User: The target is a DUF1090 family protein from Phyllobacteriaceae.

Target sequence: MRQQLARHCAVRGKSALAVILLFAAPGLGFAQDEDRSTLPKDVRAFMERRDECDHFRNEEAYDEARGVEIEKGVAKFCTGTDAELESLRQRHRRDPAVTKALSSYEADIE

Starting nanobody: DVQLVESGGGLVQPGGSLRLSCAASESISSILSIAWYRQGPGEQRELVAVIVSDGDAYYADSVKGRFTISRDNAKNMVYLLMSNLRPEDTAVYYCNRLRSGPWGQGTQVTVSS

Modelled complex:
Amino acid sequence: MRQQLARHCAVRGKSALAVILLFAAPGLGFAQDEDRSTLPKDVRAFMERRDECDHFRNEEAYDEARGVEIEKGVAKFCTGTDAELESLRQRHRRDPAVTKALSSYEADIE
Amino acid sequence: DVQLVESGGGLVQPGGSLRLSCAASESISSILSIAWYRQGPGEQRELVAVIVSDGDAYYADSVKGRFTISRDNAKNMVYLLMSNLRPEDTAVYYCNRLRSGPWGQGTQVTVSS
């Protein structure tokens, strides 16, 4: 798994047009578009909200203003997530597709 | 390190209401998020409500529609108004900063007929 998204840093320096194929965009973050359409509706809704929670709670702020936005995102998207994850794991404990889908989420993050 | 002291708990009948208070030792205007947690007998502590400095509030599903969190920056207070109380709301209630500890002594809420 590779790496981050290509950034167009401002390198517009002219250089030779060694147009190397810089198609390379390694680090296409592989936020896979999992086909979640076959999962139960309660599980899909949880995953959408929790993925936002995980993005905010795991981001390091690059300045104070971003730190404020991160904390607001955590409050908005993470509130209640521990209880919801546990409830869904119990409700769907006999469904292997759900068990697999929920297996990557960390418990007790609030 | 700001100190947060809970108060306002008590015994109340099912269907009743109670308002908890969280008094801060310093100005809360610089504290971005303050939350109420609760811990019932033999249970893990759970977050029930969060209020952000701009006034936005978020709630756990178990209390949505019944509890209201609010803040008064001028008085350095955060409140939890609990309505339509149920026996399962029986717990020690704590307020704290969302991303910090340590925990105060809490305030006991008992919902019983």
């Amino acid at each position: 798994m590779r790496q981050q998204l290509a950034r167009h840093c401002a390198v517009r320096g002219k250089s030779a047009l060694a147009v190397i194929l810089l198609f390379a965009a390694p680090g296409l973050g592989f936020a896979q578009d999992e086909d979640r359409s076959t999962l139960p509706k309660d599980v899909r809704a949880f995953m959408e909200r929790r993925d936002e929670c995980d993005h905010f709670r795991n981001e390091e702020a690059y300045d104070e203003a971003r730190g404020v936005e991160i904390e607001k995102g955590v409050a908005k998207f993470c509130t209640g997530t521990d209880a919801e994850l546990e409830s869904l794991r119990q409700r769907h404990r006999r469904d292997p597709a759900v068990t697999k889908a929920l297996s990557s989420y960390e418990a007790d993050i609030e | 390190d700001v100190q947060l002291v809970e108060s306002g708990g008590g015994l109340v009948q099912p269907g009743g209401s109670l308002r908890l208070s969280c008094a801060a030792s310093e100005s809360i205007s610089s504290i971005l998020s303050i939350a109420w947690y609760r811990q019932g007998p033999g249970e893990q502590r759970e977050l029930v409500a969060v209020i952000v400095s701009d006034g936005d509030a978020y709630y756990a599903d178990s209390v949505k529609g019944r509890f209201t969190i609010s803040r008064d920056n001028a008085k350095n207070m955060v409140y939890l108004l609990m309505s339509n109380l149920r026996p399962e709301d029986t717990a020690v209630y704590y307020c704290n900063r969302l991303r910090s500890g340590p925990w105060g002594q809490g305030t006991q809420v008992t919902v019983s007929s």

Advisor: All structures here, and all verdicts on whether a change helps, harms or preserves binding, are computed rather than measured.

User: True or false: S33H/D54E is predicted to favor binding.

Advisor: False; predicted binding is far weaker. With each chain numbered sequentially, binder S33 in CDR1 rests against target E71, and D54 in CDR2 forms a salt bridge with target K72. The variant has no reliable placement. Glutamate keeps the charge but adds length, and histidine adds bulk, so either may fit poorly.

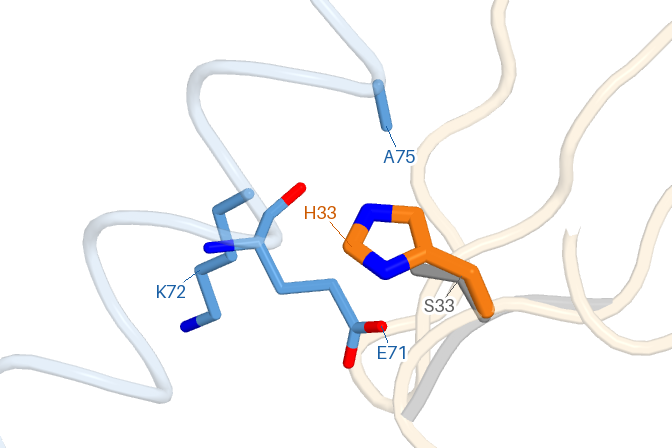
S33H overlaid on the earlier pose near target E71, K72 and A75, with the old side chain gray, the new one orange and target residues blue. Dashes in these pictures mark polar contacts in a single prediction; the text counts only contacts that most of the models share.

User: What consequence does L32E/Y58D have for predicted binding?

Advisor: It becomes much weaker. Binder L32 in CDR1 lies against target V68 and E71, while Y58 in CDR2 covers target A75, K76 and T79. The variant cannot be positioned with confidence. Both substitutions trade packing surface for negative charge, which at 32 might also repel target E71.

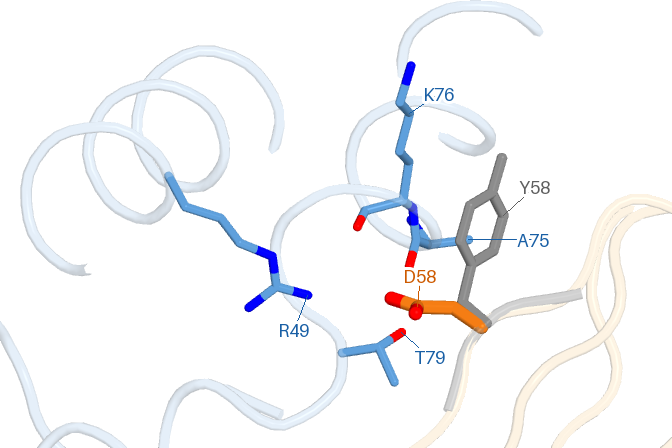
Y58D overlaid on the earlier pose, with target A75, K76 and T79.

User: Describe the change in predicted affinity from S33Y/R99H.

Advisor: It falls sharply, and the binding mode becomes uncertain. Tyrosine may crowd target E71, where the small serine sits. Binder R99 in CDR3 only grazes target R57 and E71, so its contacts say little about the cost of histidine.

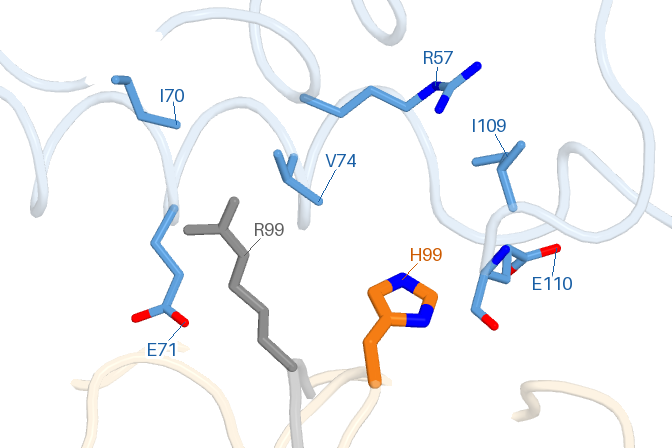
R99H superimposed on the earlier pose, near target R57, E71 and V74.

User: Should L32Y/Y58R be avoided?

Advisor: Yes, predicted binding drops steeply, with no dependable pose. Tyrosine may be too large beside target V68 and E71, and arginine replaces the binder's ring at 58 with a positive charge near target K76.

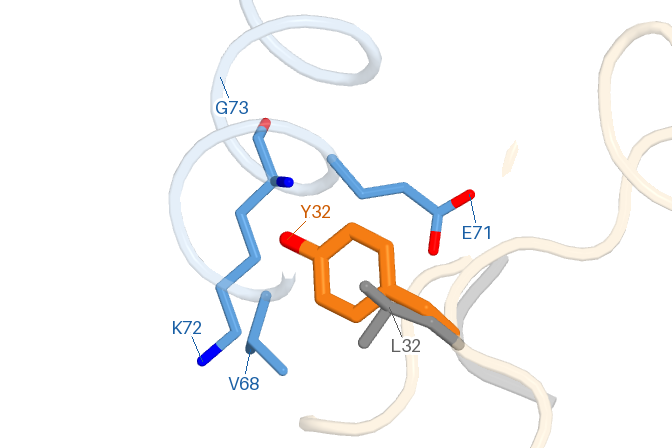
L32Y overlaid on the earlier pose, beside target V68, E71 and K72.

User: True or false: D54T/Y59R would favor binding in the model.

Advisor: False; it is predicted to strongly disfavor binding, and the placement is unresolved. Threonine cannot form the salt bridge with target K72, and binder Y59 in CDR2 only brushes target T79. The pair does not reveal which substitution matters.

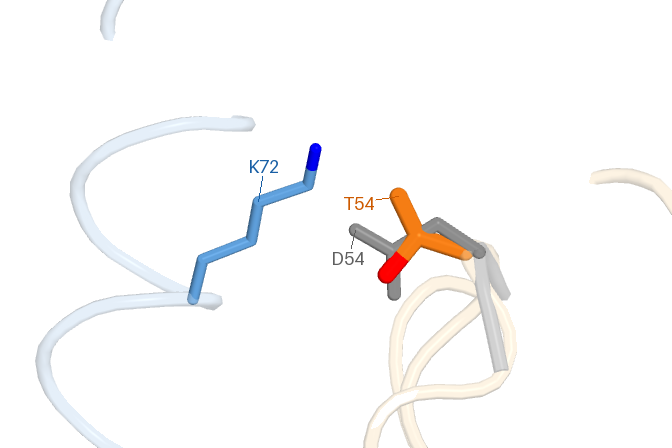
D54T superimposed on the earlier pose, with target K72.

User: What does V52I/S100G do to predicted binding?

Advisor: Binding is predicted to become stronger, and this becomes the working design. In CDR2, binder I52 leans on target K72 as valine did, and its extra carbon may fit better along the lysine's nonpolar stem. Position 100 in CDR3 has no lasting target contact as serine or glycine. Binder S33 also gains a hydrogen bond to target E71. Neither substitution can take sole credit.

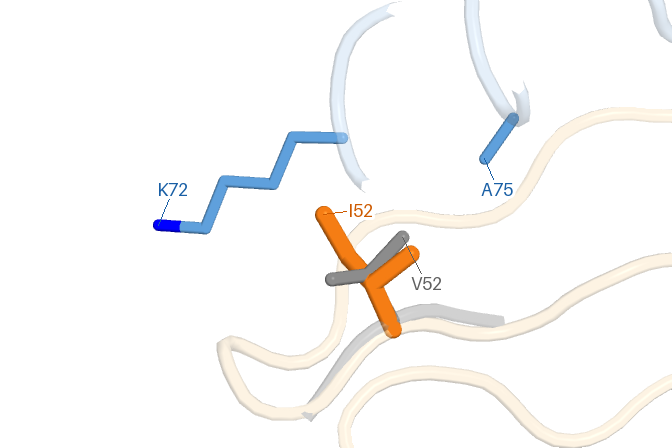
V52I with target K72 and A75.

User: How does predicted affinity change with L32F/Y58F?

Advisor: It falls a long way from the working design, and no pose is convincing. Phenylalanine keeps the ring over target A75, K76 and T79 but lacks the hydroxyl. That loss could matter, or the new ring at binder position 32 could crowd target V68 and E71.

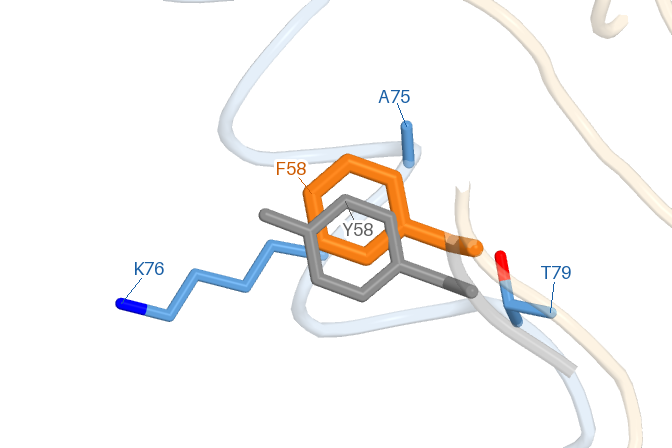
Y58F with target A75, K76 and T79.

User: Should L32D/Y58M be avoided?

Advisor: Yes, modelled binding drops heavily, leaving the placement in doubt. Aspartate brings negative charge toward target E71 and offers V68 little nonpolar surface. Methionine is hydrophobic, but probably a poor stand-in for tyrosine's flat face.

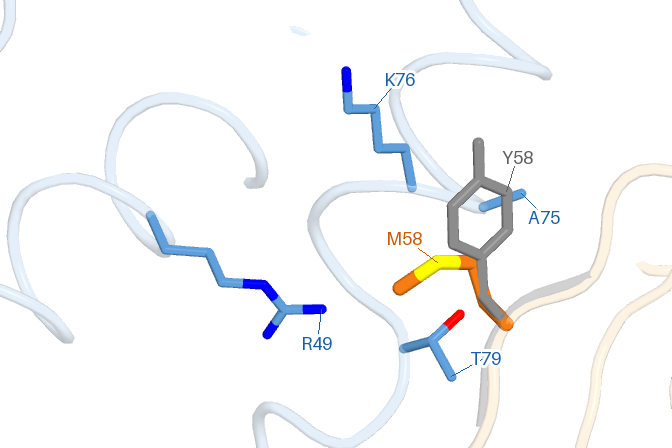
Y58M overlaid on the earlier pose, near target A75, K76 and T79.

User: True or false: S33E/Y58A is expected to improve on the working design.

Advisor: False; predicted binding is much worse, with no trustworthy pose. Binder S33 hydrogen-bonds to target E71, which a glutamate would tend to repel. Alanine also removes the ring spanning target A75, K76 and T79.

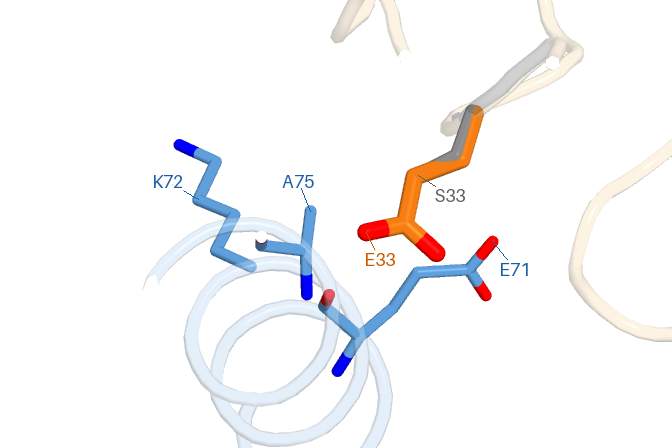
S33E superimposed on the earlier pose, with target E71, K72 and A75.

User: What is the predicted consequence of L32V/G101T?

Advisor: Binding strengthens in the model, and both substitutions join the working design. Binder V32 keeps leucine's contacts with target V68 and E71 using a shorter side chain, while position 101 in CDR3 makes no persistent contact before or after. Binder S33 loses its packing against target E71, and D54 loses its salt bridge with target K72. Valine may fit more neatly, but the contacts do not explain the gain.

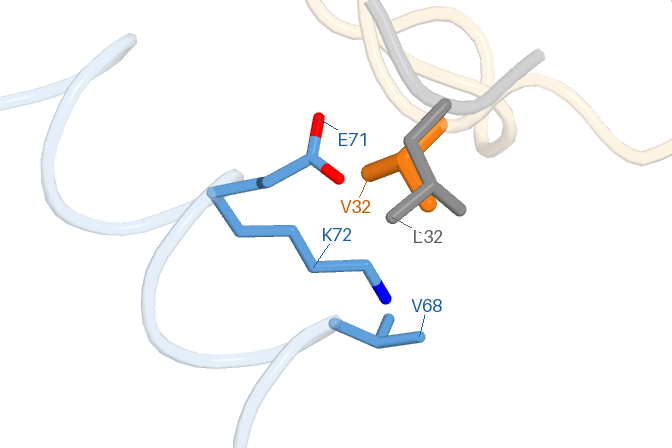
L32V beside target V68, E71 and K72.

User: Describe the effect of Y58A/Y59N on predicted affinity.

Advisor: It falls markedly, and the nanobody has no assured position. Binder Y59 only skims target T79, whereas Y58 lies across A75, K76 and T79. Losing the ring at 58 is the likelier cause, though Y59 could support the nanobody's own structure.

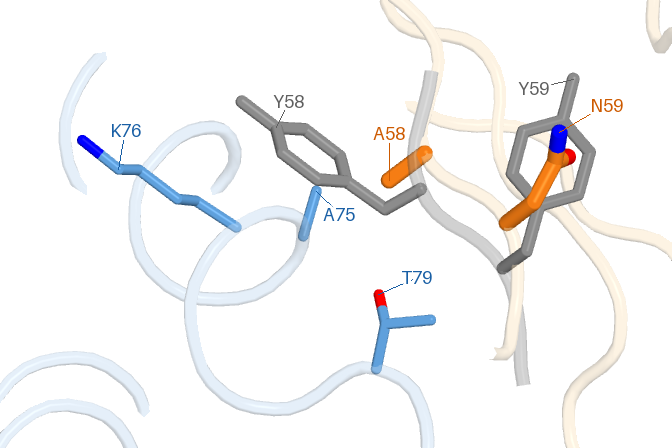
Y58A/Y59N with target A75, K76 and T79.

User: Should S33A/D54G be avoided?

Advisor: No, it boosts predicted binding, and the working design takes both. Binder A33 grazes target E71, as serine does by this stage. D54 has only a faint contact left with target K72, and glycine has no steady one. Shedding underused polar groups may lower the cost of displacing water, or glycine may relax the loop. Either way, this design does well without the salt bridge.

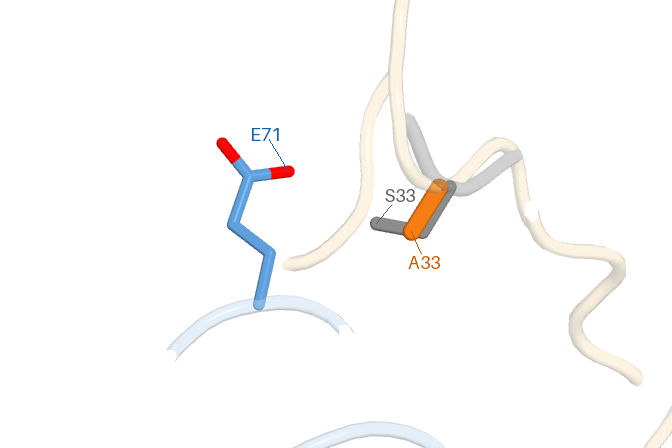
S33A next to target E71.

User: True or false: Y58V/R99E would favor predicted binding.

Advisor: False; it falls far behind, with no credible pose. In the working design, binder R99 now hydrogen-bonds to the backbone of target R57 and rests on V74. Glutamate is shorter and cannot donate that bond, while valine probably covers less of the target than Y58 does.

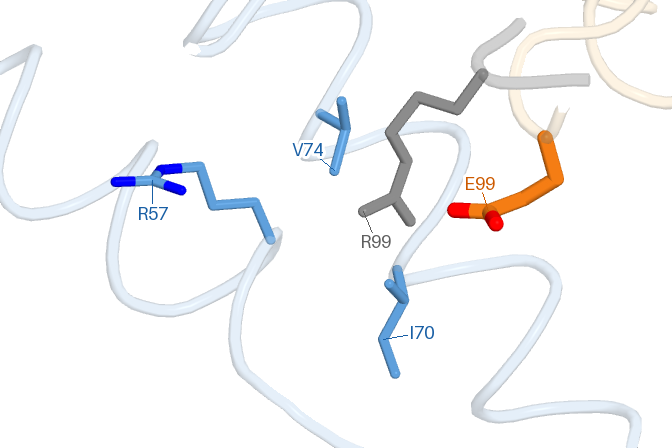
R99E overlaid on the earlier pose, with target R57, I70 and V74.

User: What consequence does V32S/Y59L have in the predictions?

Advisor: Predicted binding becomes far weaker, although the contacts persist. Binder S32 still meets target V68 and E71, and L59 brushes target T79 as tyrosine did. Serine may be too small and polar to partner V68, but the contacts alone do not account for the drop.

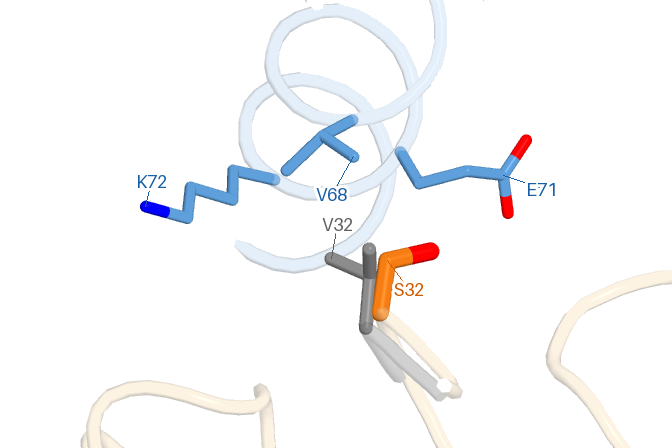
V32S near target V68, E71 and K72.

User: Describe the change in predicted affinity from V32L/Y58H.

Advisor: It falls substantially. The restored leucine meets target V68 and E71, and histidine still reaches target A75, K76 and T79. Contacts even appear between binder Q44 and target D108, and between binder I52 and target A75. More contacts need not mean a better fit: histidine's smaller, more polar ring may pack less well, and leucine may suit this design less than valine.

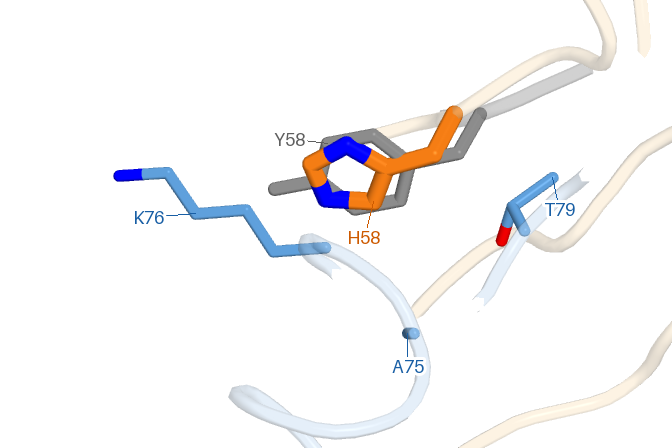
Y58H with target A75, K76 and T79.

User: Should A33V/Y58G be avoided?

Advisor: Yes, predicted binding drops sharply, and the pose is uncertain. Glycine leaves no side chain to cover target A75, K76 and T79. Valine adds branching near target E71, where alanine makes only light contact and room may be limited.

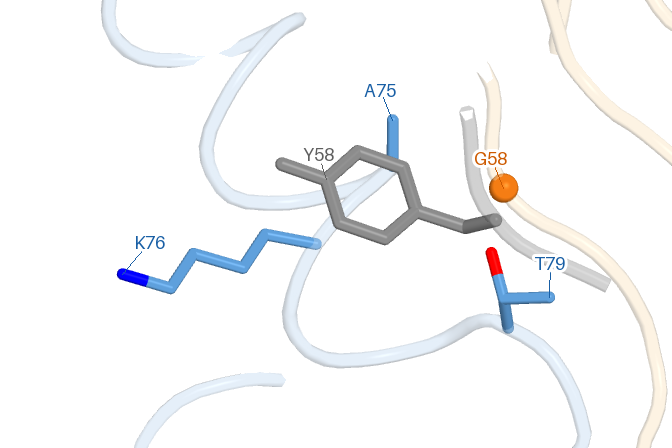
Y58G superimposed on the earlier pose, with target A75, K76 and T79.

User: True or false: Y58L/R99K is predicted to favor binding.

Advisor: False; it is predicted to weaken binding greatly, with no reliable placement. Leucine stays hydrophobic but lacks tyrosine's ring and hydroxyl. Lysine stays positive but may not reproduce arginine's hold on the target's R57 backbone and V74.

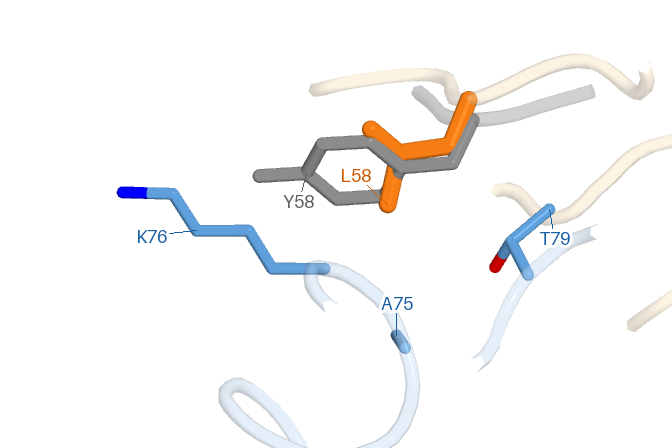
Y58L overlaid on the earlier pose, near target A75, K76 and T79.

User: What does I52F/L98I do to predicted binding?

Advisor: It becomes much weaker, and no pose can be trusted. Binder I52 lies against target K72, and L98 in CDR3 against target V74 and A75. Phenylalanine adds bulk and isoleucine moves the branch toward the backbone, so shape may matter here beyond hydrophobicity.

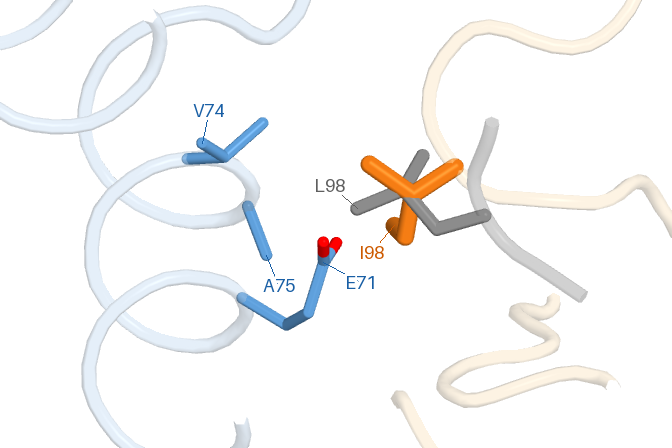
L98I with target E71, V74 and A75.

User: Which design is best overall?

Advisor: The one carrying L32V/S33A/V52I/D54G/S100G/G101T. It is predicted to bind far better than the starting nanobody, and its modelled interface is confident.

Final sequence: DVQLVESGGGLVQPGGSLRLSCAASESISSIVAIAWYRQGPGEQRELVAVIISGGDAYYADSVKGRFTISRDNAKNMVYLLMSNLRPEDTAVYYCNRLRGTPWGQGTQVTVSS

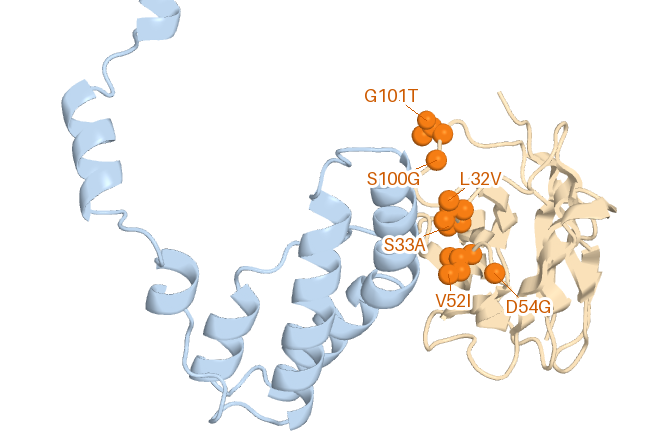
The whole final complex, with the target pale blue, the binder pale orange and side chains that differ from the start as orange spheres.

User: What does this target want from a binder?

Advisor: The predictions favor close, largely nonpolar packing along the target's helical surface from V68 to K76. Medium-sized aliphatic side chains carry much of it: binder V32 on target V68 and E71, V50 on A75, I52 on K72, and L98 on V74 and A75. Framework L47 reaches target loop residues T79 and E110.

They also favor tyrosine at binder position 58, across target A75, K76 and T79, and arginine at 99, reaching the target's R57 backbone and V74. Small residues suit binder positions 33 and 54, and the salt bridge to target K72 appears dispensable.

The predictions disfavor bulky or acidic residues at 32 and 33, serine at 32, a ring at 52, isoleucine at 98, and replacing Y58, Y59 or R99. Every variant changes two positions, so these preferences are inferred from pairs, with the most repeated evidence pointing to keeping Y58.